# Substitutions in a minibinder against nicotinate-nucleotide adenylyltransferase

Target sequence: MRAVYPGSFNPPTIGHIAIVNSAIDHFGISELHLAISTVALGKEKLTVPSVADRVEILRRSLNQIPEASVLETRKQLIADIAEGYDLVILGADKWAQLHDLAFYKDQEHMTQCLRRLPKLAVAPRDGIAVPQEILLTVPEEINSISSSQVRRGKFEWMTKEAYEIGKDRGFWGIS

Starting binder: NLSEEEQKILAHVLELMEERGPKDEGVAFLIYRLLEEDYSEEFKEELEEFLEQFPDYDYDDYWD

Co-folded model of the target and the binder:
């Protein structure tokens, strides 16, 4: 079974790692790609850490998980990223976005993209209802963990590798 | 001249802007994705004019 987990991973968190391990164990995944898009959207001129830095840090955060590897992609839509995989892993926020017309050119485009999706595994997040048949069972304590909160100072949620490298290189405001 | 597809997409974008109010983050990112596609120059100029109404959004915050 080949699976893909699209995300920004900026930074990688203990939540991401728990989701990866839970998915591998539950589905018997042999090859799991954590996919980072290299296409910048929204006029942001400079990113620190760069995509290359994020790829390196994510790879190091996965060093104990032989089934997992990092994929760089220029694709932006989940249906495009997931093409050719047996399973796509999403956070609950991303699952809600799949059904938002603002992500598509029109209703027909949305319908076609949803039909192209492989099997879904959705990690829960506090306050978001997810159908039981697609829900991935994960440790309950990770349901509130997010990269955006890490960037606001919740550094204890970072992977050990992301924290050490980020501190050494001056990423994410670690002091 | 805009193609039939381009006209349909512009109408979709305008309808979303009306329904959600100005400055919806999802609509802004739809416009950014469309600007990366191989559409006519005239189409892209229309989309860029719409974007002037939006604040700058950070894509990484949107995907978190």
């Amino acid at each position: 079974m080949r699976a893909v987990y699209p995300g920004s991973f900026n930074p990688p968190t203990i939540g991401h790692i728990a989701i990866v391990n839970s998915a591998i164990d539950h589905f018997g995944i042999s090859e799991l790609h954590l996919a980072i898009s290299t296409v910048a959207l929204g006029k942001e001129k400079l990113t620190v850490p760069s995509v290359a830095d994020r790829v390196e840090i994510l790879r190091r955060s996965l060093n104990q998980i032989p089934e997992a590897s990092v994929l760089e992609t220029r694709k932006q839509l989940i249906a495009d990223i997931a093409e050719g995989y047996d399973l796509v892993i999403l956070g609950a926020d991303k699952w809600a976005q799949l059904h938002d017309l603002a992500f598509y050119k029109d209703q027909e485009h949305m319908t076609q993209c949803l039909r192209r999706l492989p099997k879904l595994a959705v990690a829960p997040r506090d306050g978001i209802a997810v159908p039981q048949e697609i829900l991935l069972t994960v440790p309950e304590e990770i349901n509130s963990i997010s990269s955006s909160q890490v960037r606001r100072g919740k550094f204890e949620w970072m992977t050990k590798e992301a924290y050490e490298i980020g501190k050494d290189r001056g990423f994410w405001g670690i002091s | 001249n805009l193609s039939e597809e381009e006209q349909k997409i512009l109408a979709h974008v305008l309808e979303l802007m009306e329904e959600r109010g100005p400055k919806d983050e999802g609509v802004a990112f739809l416009i950014y994705r469309l600007l990366e596609e191989d559409y006519s120059e005239e189409f892209k100029e229309e989309l860029e004019e719409f974007l002037e109404q939006f604040p700058d959004y950070d894509y990484d915050d949107y995907w978190d």

All structures and outcomes here are computed rather than measured, with each effect judged by comparing predicted interfaces.

## 1. H12→Y

In the starting design, our first incumbent, binder H12 hydrogen-bonds to the backbone of target Y104 and rests against K105. Is the H12→Y variant predicted to bind worse?

Yes, worse. No reliable pose emerges, so there are no new contacts to read. Tyrosine is longer than histidine and lacks its ring nitrogens, so it may be unable to make the same bond. H12 stays.

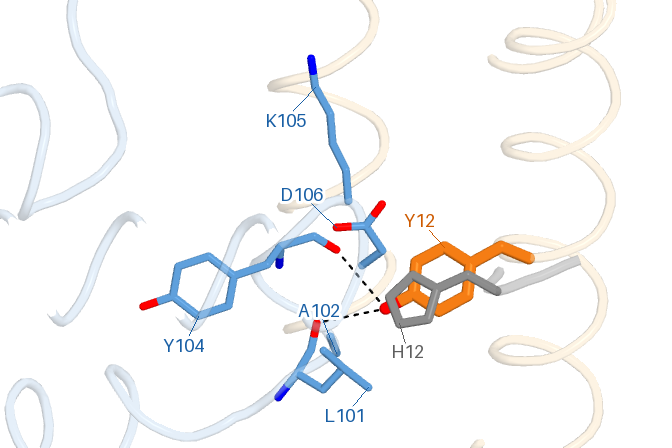
Binder H12→Y near target Y104 and K105, with the old side chain gray, the new one orange and target residues blue. Only one of the repeated predictions is pictured each time, with dashes for its possible hydrogen bonds; some don't hold up in repeat predictions, and the text doesn't count them.

## 2. L34→V + Y62→F

Binder L34 leans on target K105, and binder Y62 on target F103. Is the predicted effect of L34→V + Y62→F on affinity enhancing, neutral or detrimental?

Neutral. The shorter V34 loses steady contact, while F62 makes a backbone hydrogen bond to target K94. Binder L30 picks up K105, which may compensate. The incumbent stands.

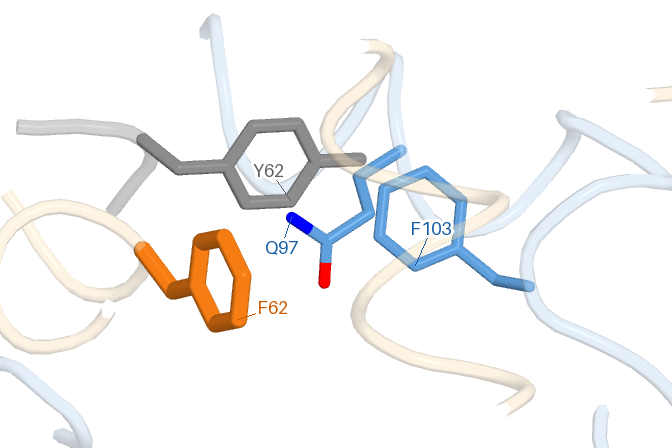
Binder Y62→F beside target Q97 and F103.

## 3. L34→F + Y39→F

Binder L34 touches target K105, and binder Y39 hydrogen-bonds to it. Can I order L34→F + Y39→F without expecting to lose binding?

No, binding is predicted to drop. The variant has no dependable pose. A bulkier residue at 34 could crowd the lysine, and F39 has no hydroxyl to offer it, but either could be responsible. Neither is kept.

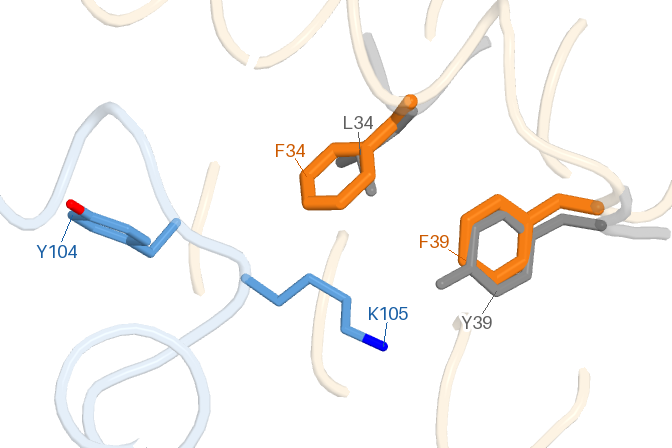
Binder L34→F + Y39→F near target Y104 and K105.

## 4. E5→Q + L16→F

In the first helix, binder E5 has no lasting target contact and L16 sits against target A102. Could E5→Q + L16→F cost the binder some of its predicted grip?

No, the modelled grip stays about as before. Q5 remains unengaged, and F16 reaches target L101 as well as A102. The site seems to have room for a larger nonpolar group without rewarding it. The incumbent stands.

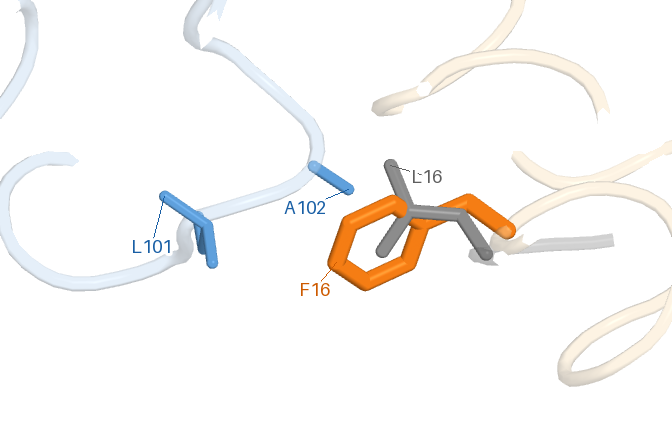
Binder L16→F beside target L101 and A102.

## 5. Y32→E + L51→K

Binder Y32 lies against target L41, while binder L51 makes no steady contact. Is Y32→E + L51→K expected to bind worse?

No, it is predicted to bind better. E32 still touches L41, and K51 has no steady partner. Elsewhere, binder H12 gains a hydrogen bond to the target's K105 backbone, D60 meets target S8, and Y62 meets target K94. The pair may help the whole binder settle, though neither substitution can be credited alone. This becomes the incumbent.

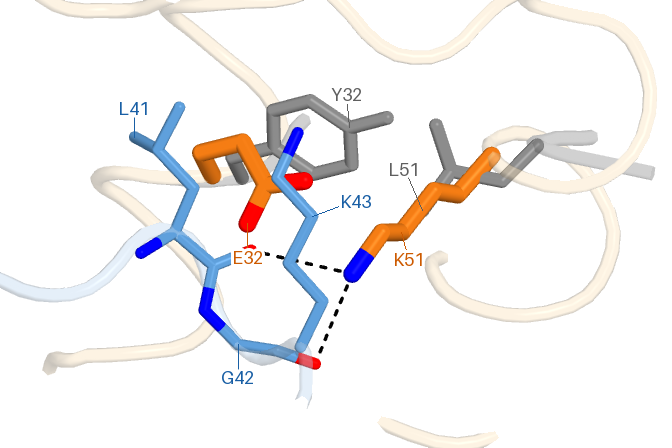
Binder Y32→E + L51→K with target L41, G42 and K43.

## 6. R33→Y

Binder R33, in the second helix, contacts target Q76 and L77 and hydrogen-bonds to the F103 backbone. How would you classify the predicted effect of R33→Y: enhancing, neutral or detrimental?

Strongly enhancing. Y33 gives up that bond and lies against target L77 and H109. Binder F29 also reaches L77, while E25 and D64 gain hydrogen bonds to target Q97 and the S147 backbone, though a few other contacts lapse. An aromatic ring probably suits this partly nonpolar patch better than a flexible, charged arginine. Y33 joins the incumbent.

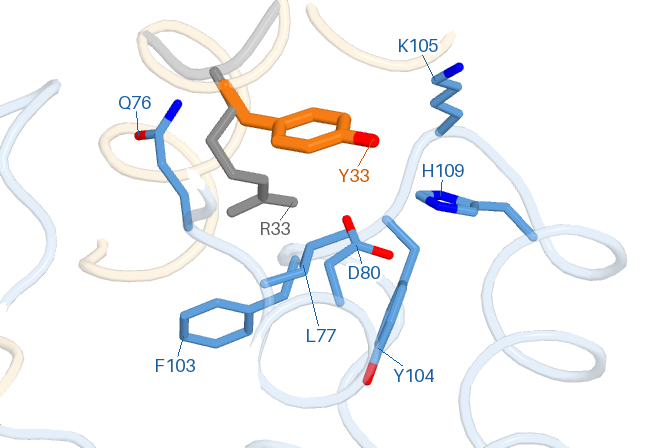
Binder R33→Y among target Q76, L77, F103 and H109.

## 7. G26→P

Binder G26, early in the second helix, only grazes target A102 and F103. Can I order G26→P and expect binding to hold?

No, predicted binding falls sharply. P26 presses against both residues and binder E5 gains a salt bridge to target K105, but binder E25 loses its bond to target Q97. Glycine may permit a close approach that proline's rigid ring obstructs. G26 stays.

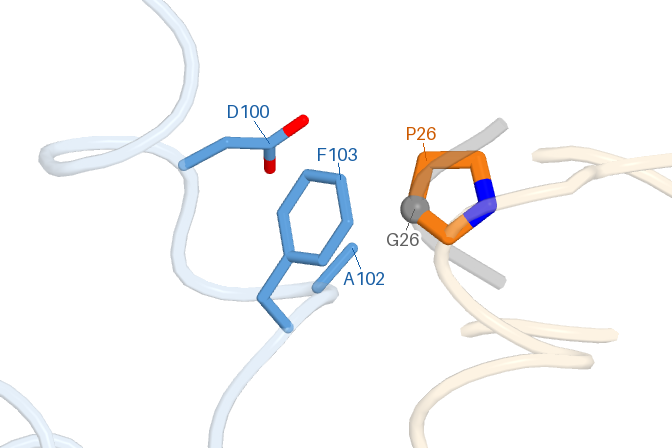
Binder G26→P beside target D100, A102 and F103.

## 8. H12→Y + F29→R

Binder H12 now touches target L101 and K105 and bonds to the Y104 backbone. Binder F29 nestles against target Q76, L77 and F103. Could H12→Y + F29→R loosen the modelled grip?

Yes, the predicted grip loosens greatly, and no trustworthy pose is found. Arginine would put a charge on a largely nonpolar patch, but H12→Y was already harmful alone, so the share due to R29 is unknown. Both are dropped.

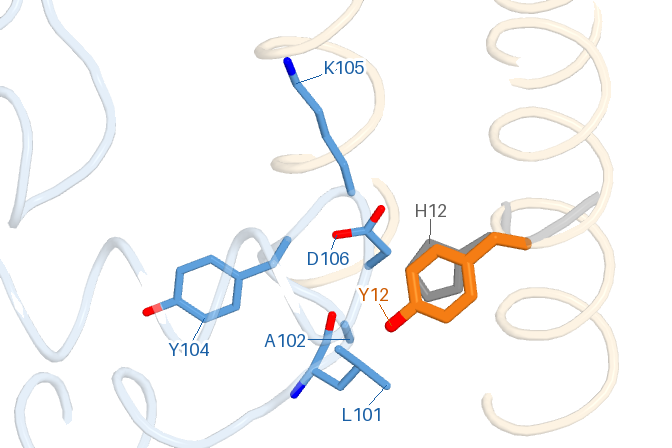
Binder H12→Y near target L101, Y104 and K105, with the variant overlaid on the incumbent's pose.

## 9. F29→Y + Y62→F

Binder F29 covers target Q76, L77 and F103. Binder Y62 touches target K94 and F103 and bonds to K94 through its backbone. Is F29→Y + Y62→F predicted to bind worse?

Yes, much worse. Y29 hydrogen-bonds to the Q76 backbone but leaves L77, while F62 keeps its contacts and adds target Q97. The bond from binder E25 to Q97 disappears. Since Y62→F was tolerated in variant 2, suspicion falls on the new hydroxyl at 29 shifting the ring, although that comparison involves a different background. The incumbent stands.

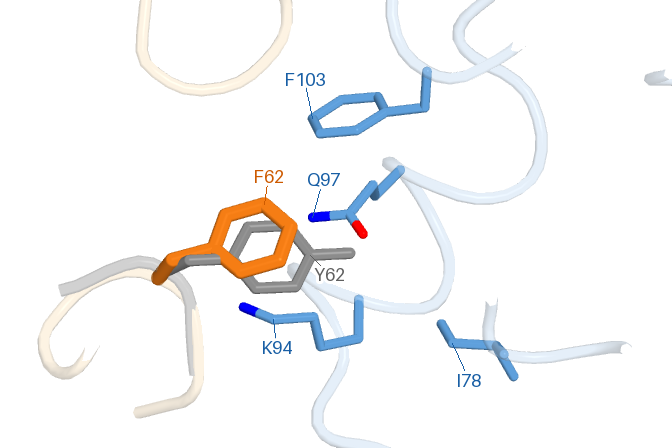
Binder Y62→F among target I78, K94, Q97 and F103.

## 10. Y59→F

Binder Y59, in the last helix, contacts target S8, S37, A40 and L41 and hydrogen-bonds to the S37 backbone. Is the computed effect of Y59→F on affinity enhancing, neutral or detrimental?

Detrimental. F59 retains only A40, and binder E25 loses its bond to target Q97. The substitution removes just a hydroxyl, which suggests that the bond to S37 holds the ring in place for its other contacts. Y59 stays.

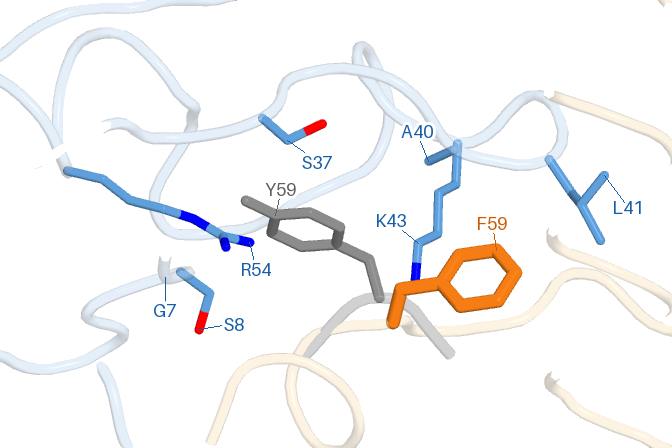
Binder Y59→F near target S8, S37, A40 and L41.

## 11. G26→N + D60→E

Binder G26 skims target A102 and F103. Binder D60 touches and hydrogen-bonds to target N10 and forms a salt bridge with R54. Can I order G26→N + D60→E without worrying about predicted binding?

No, binding is expected to drop steeply. N26 bonds to target Q97 and D100 and touches A102, while binder E25 loses Q97. E60 keeps the N10 bond and R54 bridge and adds a backbone bond to target S8. These extra bonds do not explain a loss. Crowding at 26 would fit the proline result, but the longer acid may contribute. Neither is kept.

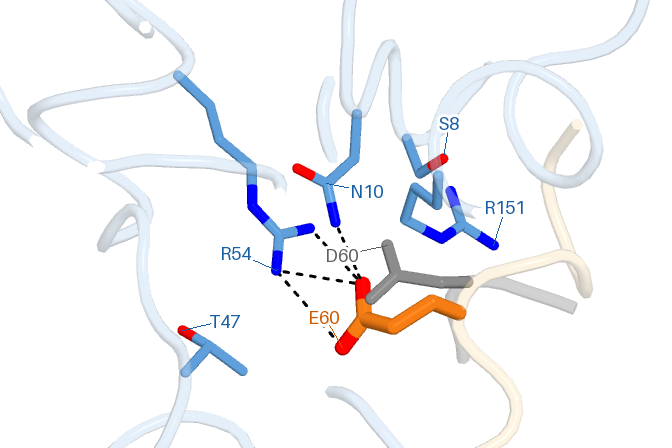
Binder D60→E with target S8, N10 and R54.

## 12. L16→Q + E25→M

Binder L16 rests on target A102, and binder E25 hydrogen-bonds to target Q97. Could L16→Q + E25→M cost some predicted grip?

Yes, the modelled grip loosens. Q16 still touches A102, but M25 finds no regular partner. Methionine cannot replace the carboxylate's hydrogen bond, and polar glutamine may suit alanine's methyl group less well than leucine does. Either could account for the loss, and the incumbent stands.

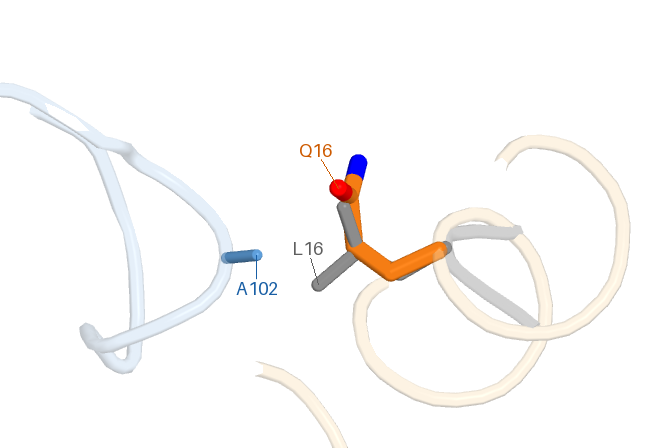
Binder L16→Q beside target A102.

## 13. F29→H + D60→A

Binder F29 sits on target Q76, L77 and F103, while binder D60 engages target N10 and R54. Is the F29→H + D60→A variant going to bind worse in the prediction?

Yes, its predicted binding is weaker. H29 keeps all three neighbors and adds a bond to the Q76 backbone, but A60 only brushes target S8, N10 and R54. Losing the acid's salt bridge and hydrogen bond is a plausible cause, though a more polar ring at 29 could also hurt. Both are dropped.

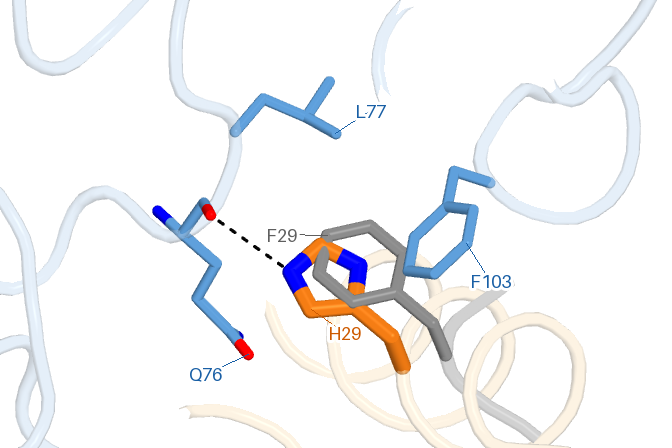
Binder F29→H against target Q76, L77 and F103.

## 14. L16→M + Y57→F

Binder L16 touches target A102, and binder Y57, in a loop, touches target A40. Would you classify the predicted effect of L16→M + Y57→F as enhancing, neutral or detrimental?

Enhancing. M16 stays on A102, while F57 has no persistent contact. Binder L30 gains target F103, and binder R20 leaves A102. Flexible, nonpolar methionine may let this region fit more comfortably, but the contacts do not clearly explain the gain or assign it to either substitution. Both enter the incumbent.

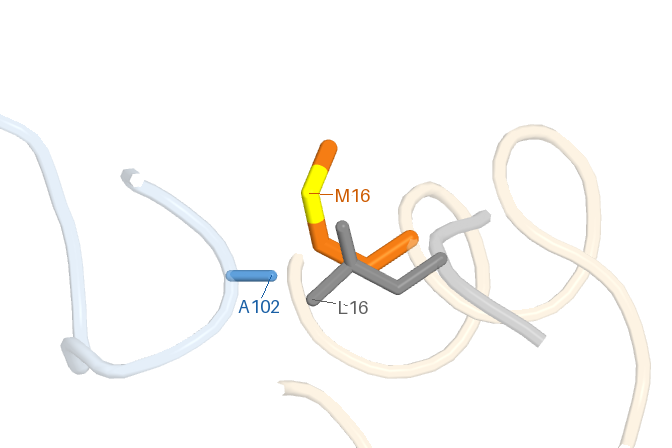
Binder L16→M beside target A102.

## 15. G26→P

In the new incumbent, binder G26 still makes only faint contact with target A102 and F103. Can I order G26→P on this background without expecting a loss?

No, binding is predicted to drop. P26 again lies against both residues, and this time the salt bridge from binder E37 to target K105 breaks. Two losses with different side effects suggest that the underlying problem is proline's bulk or rigidity at this spot. G26 stays.

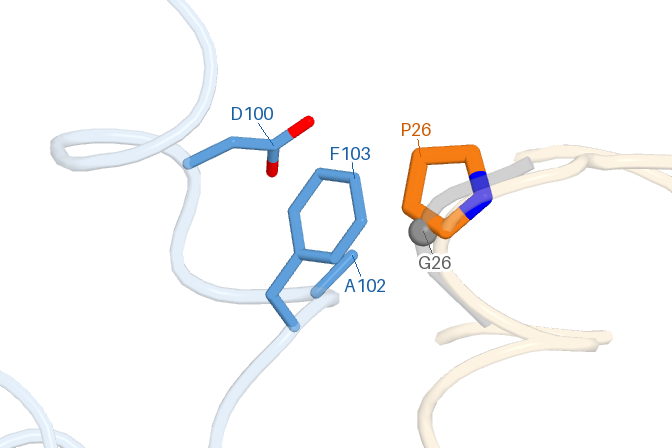
Binder G26→P near target D100, A102 and F103.

## 16. L30→N

Binder L30, in the second helix, lies against target F103 and Y104. Could L30→N weaken the computed grip?

No, the predicted grip is about unchanged. N30 keeps both contacts and hydrogen-bonds to the backbones of target A102 and Y104. Binder H12 also gains a bond to the target's L101 backbone. The loop offers polar partners, and bonding to them probably just repays the cost of pulling an amide out of water. The incumbent keeps L30.

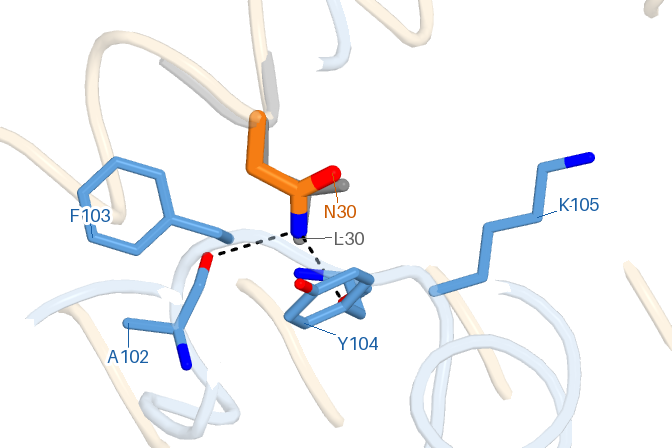
Binder L30→N along target A102, F103, Y104 and K105.

## 17. G26→P + L30→N

Binder G26 lightly meets target A102 and F103, and binder L30, one helical turn away, contacts F103 and Y104. Is G26→P + L30→N predicted to bind worse?

Yes, far worse. P26 contacts target D100, A102 and F103. N30 makes its two bonds to the target backbone but no longer packs against Y104. Farther off, binder Y59 loses target S8 and S37, including its hydrogen bond. L30→N alone was neutral, so proline is the likelier driver, perhaps tilting the binder in a way that N30 aggravates. The incumbent stands.

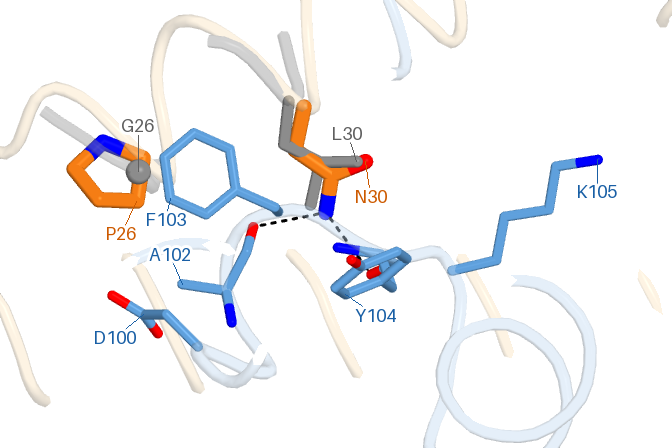
Binder G26→P + L30→N beside target D100, A102, F103 and Y104.

## 18. D24→N + E32→D

Binder D24, in a loop, is only just in reach of target A102, while binder E32 now forms a salt bridge with target K43. Is the modelled effect of D24→N + E32→D on affinity enhancing, neutral or detrimental?

Neutral. N24 remains marginal, and the shorter D32 loses the bridge, merely grazing target K43 and Q76. That bridge therefore seems to contribute little, unless N24 offsets its loss. Neither substitution is kept.

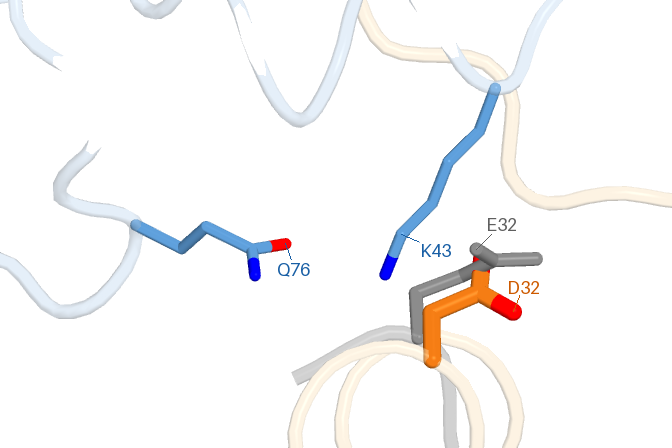
Binder E32→D near target K43 and Q76.

## 19. F29→A + Y59→F

Binder F29 contacts target Q76, L77 and F103. Binder Y59 contacts target S8, S37, A40 and L41, with a bond to the S37 backbone. Can I order F29→A + Y59→F and expect to keep binding?

No, predicted binding drops heavily. A29 reaches only F103, and F59 only L41. Binder E32, L34 and E36 also lose their contacts with target K43, K105 and V39, respectively. Y59→F was harmful alone, and the larger loss here suggests that removing the ring at 29 adds to the damage. The incumbent stands.

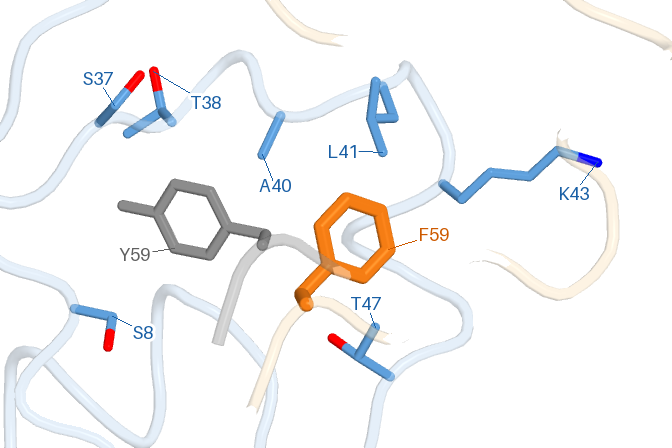
Binder Y59→F near target S8, S37, A40 and L41.

## What the predictions favor

The best design is variant 14, which carries L16→M + Y32→E + R33→Y + L51→K + Y57→F. Its interface is confidently modelled, and it is predicted to bind far better than the starting design.

Final binder: NLSEEEQKILAHVLEMMEERGPKDEGVAFLIEYLLEEDYSEEFKEELEEFKEQFPDFDYDDYWD

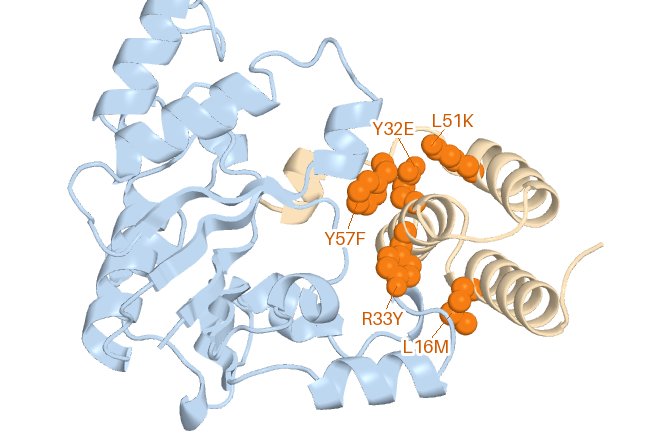
The whole final complex, with the target pale blue, the binder pale orange and side chains that differ from the start as orange spheres.

Around target L77, F103 and H109, the predictions favor aromatic rings on the binder's second helix. Tyrosine at 33 gives the clearest gain from a single substitution. Phenylalanine looks preferable at 29, where every replacement loses ground, though always alongside a second change.

Along the target's loop and helix from D100 to K105, they favor histidine at binder 12 for its backbone bond, a nonpolar residue such as methionine at 16, and glycine at 26. Position 30 accepts either leucine or asparagine. Binder I9, L34, E37 and Y39 surround target K105, and E25 supplies a hydrogen bond to target Q97.

At the binder's C-terminal end, the predictions favor tyrosine at 59, whose hydroxyl appears to anchor it to target S37, and probably aspartate at 60, facing target N10 and R54. Y62 lies against target K94 and F103. Binder D61 pairs with target R151, W63 fits among target P6, G7, S8, I78, I81 and K94, and D64 bonds to target S147 and S148, although no variant tests these last three positions.

The substitutions to avoid are proline at 26, tyrosine at 12 and phenylalanine at 59, each of which lowers predicted binding on its own. Added contacts are no guarantee of improvement: the modelled interface favors side chains that fit their site while leaving the binder's other anchors in place.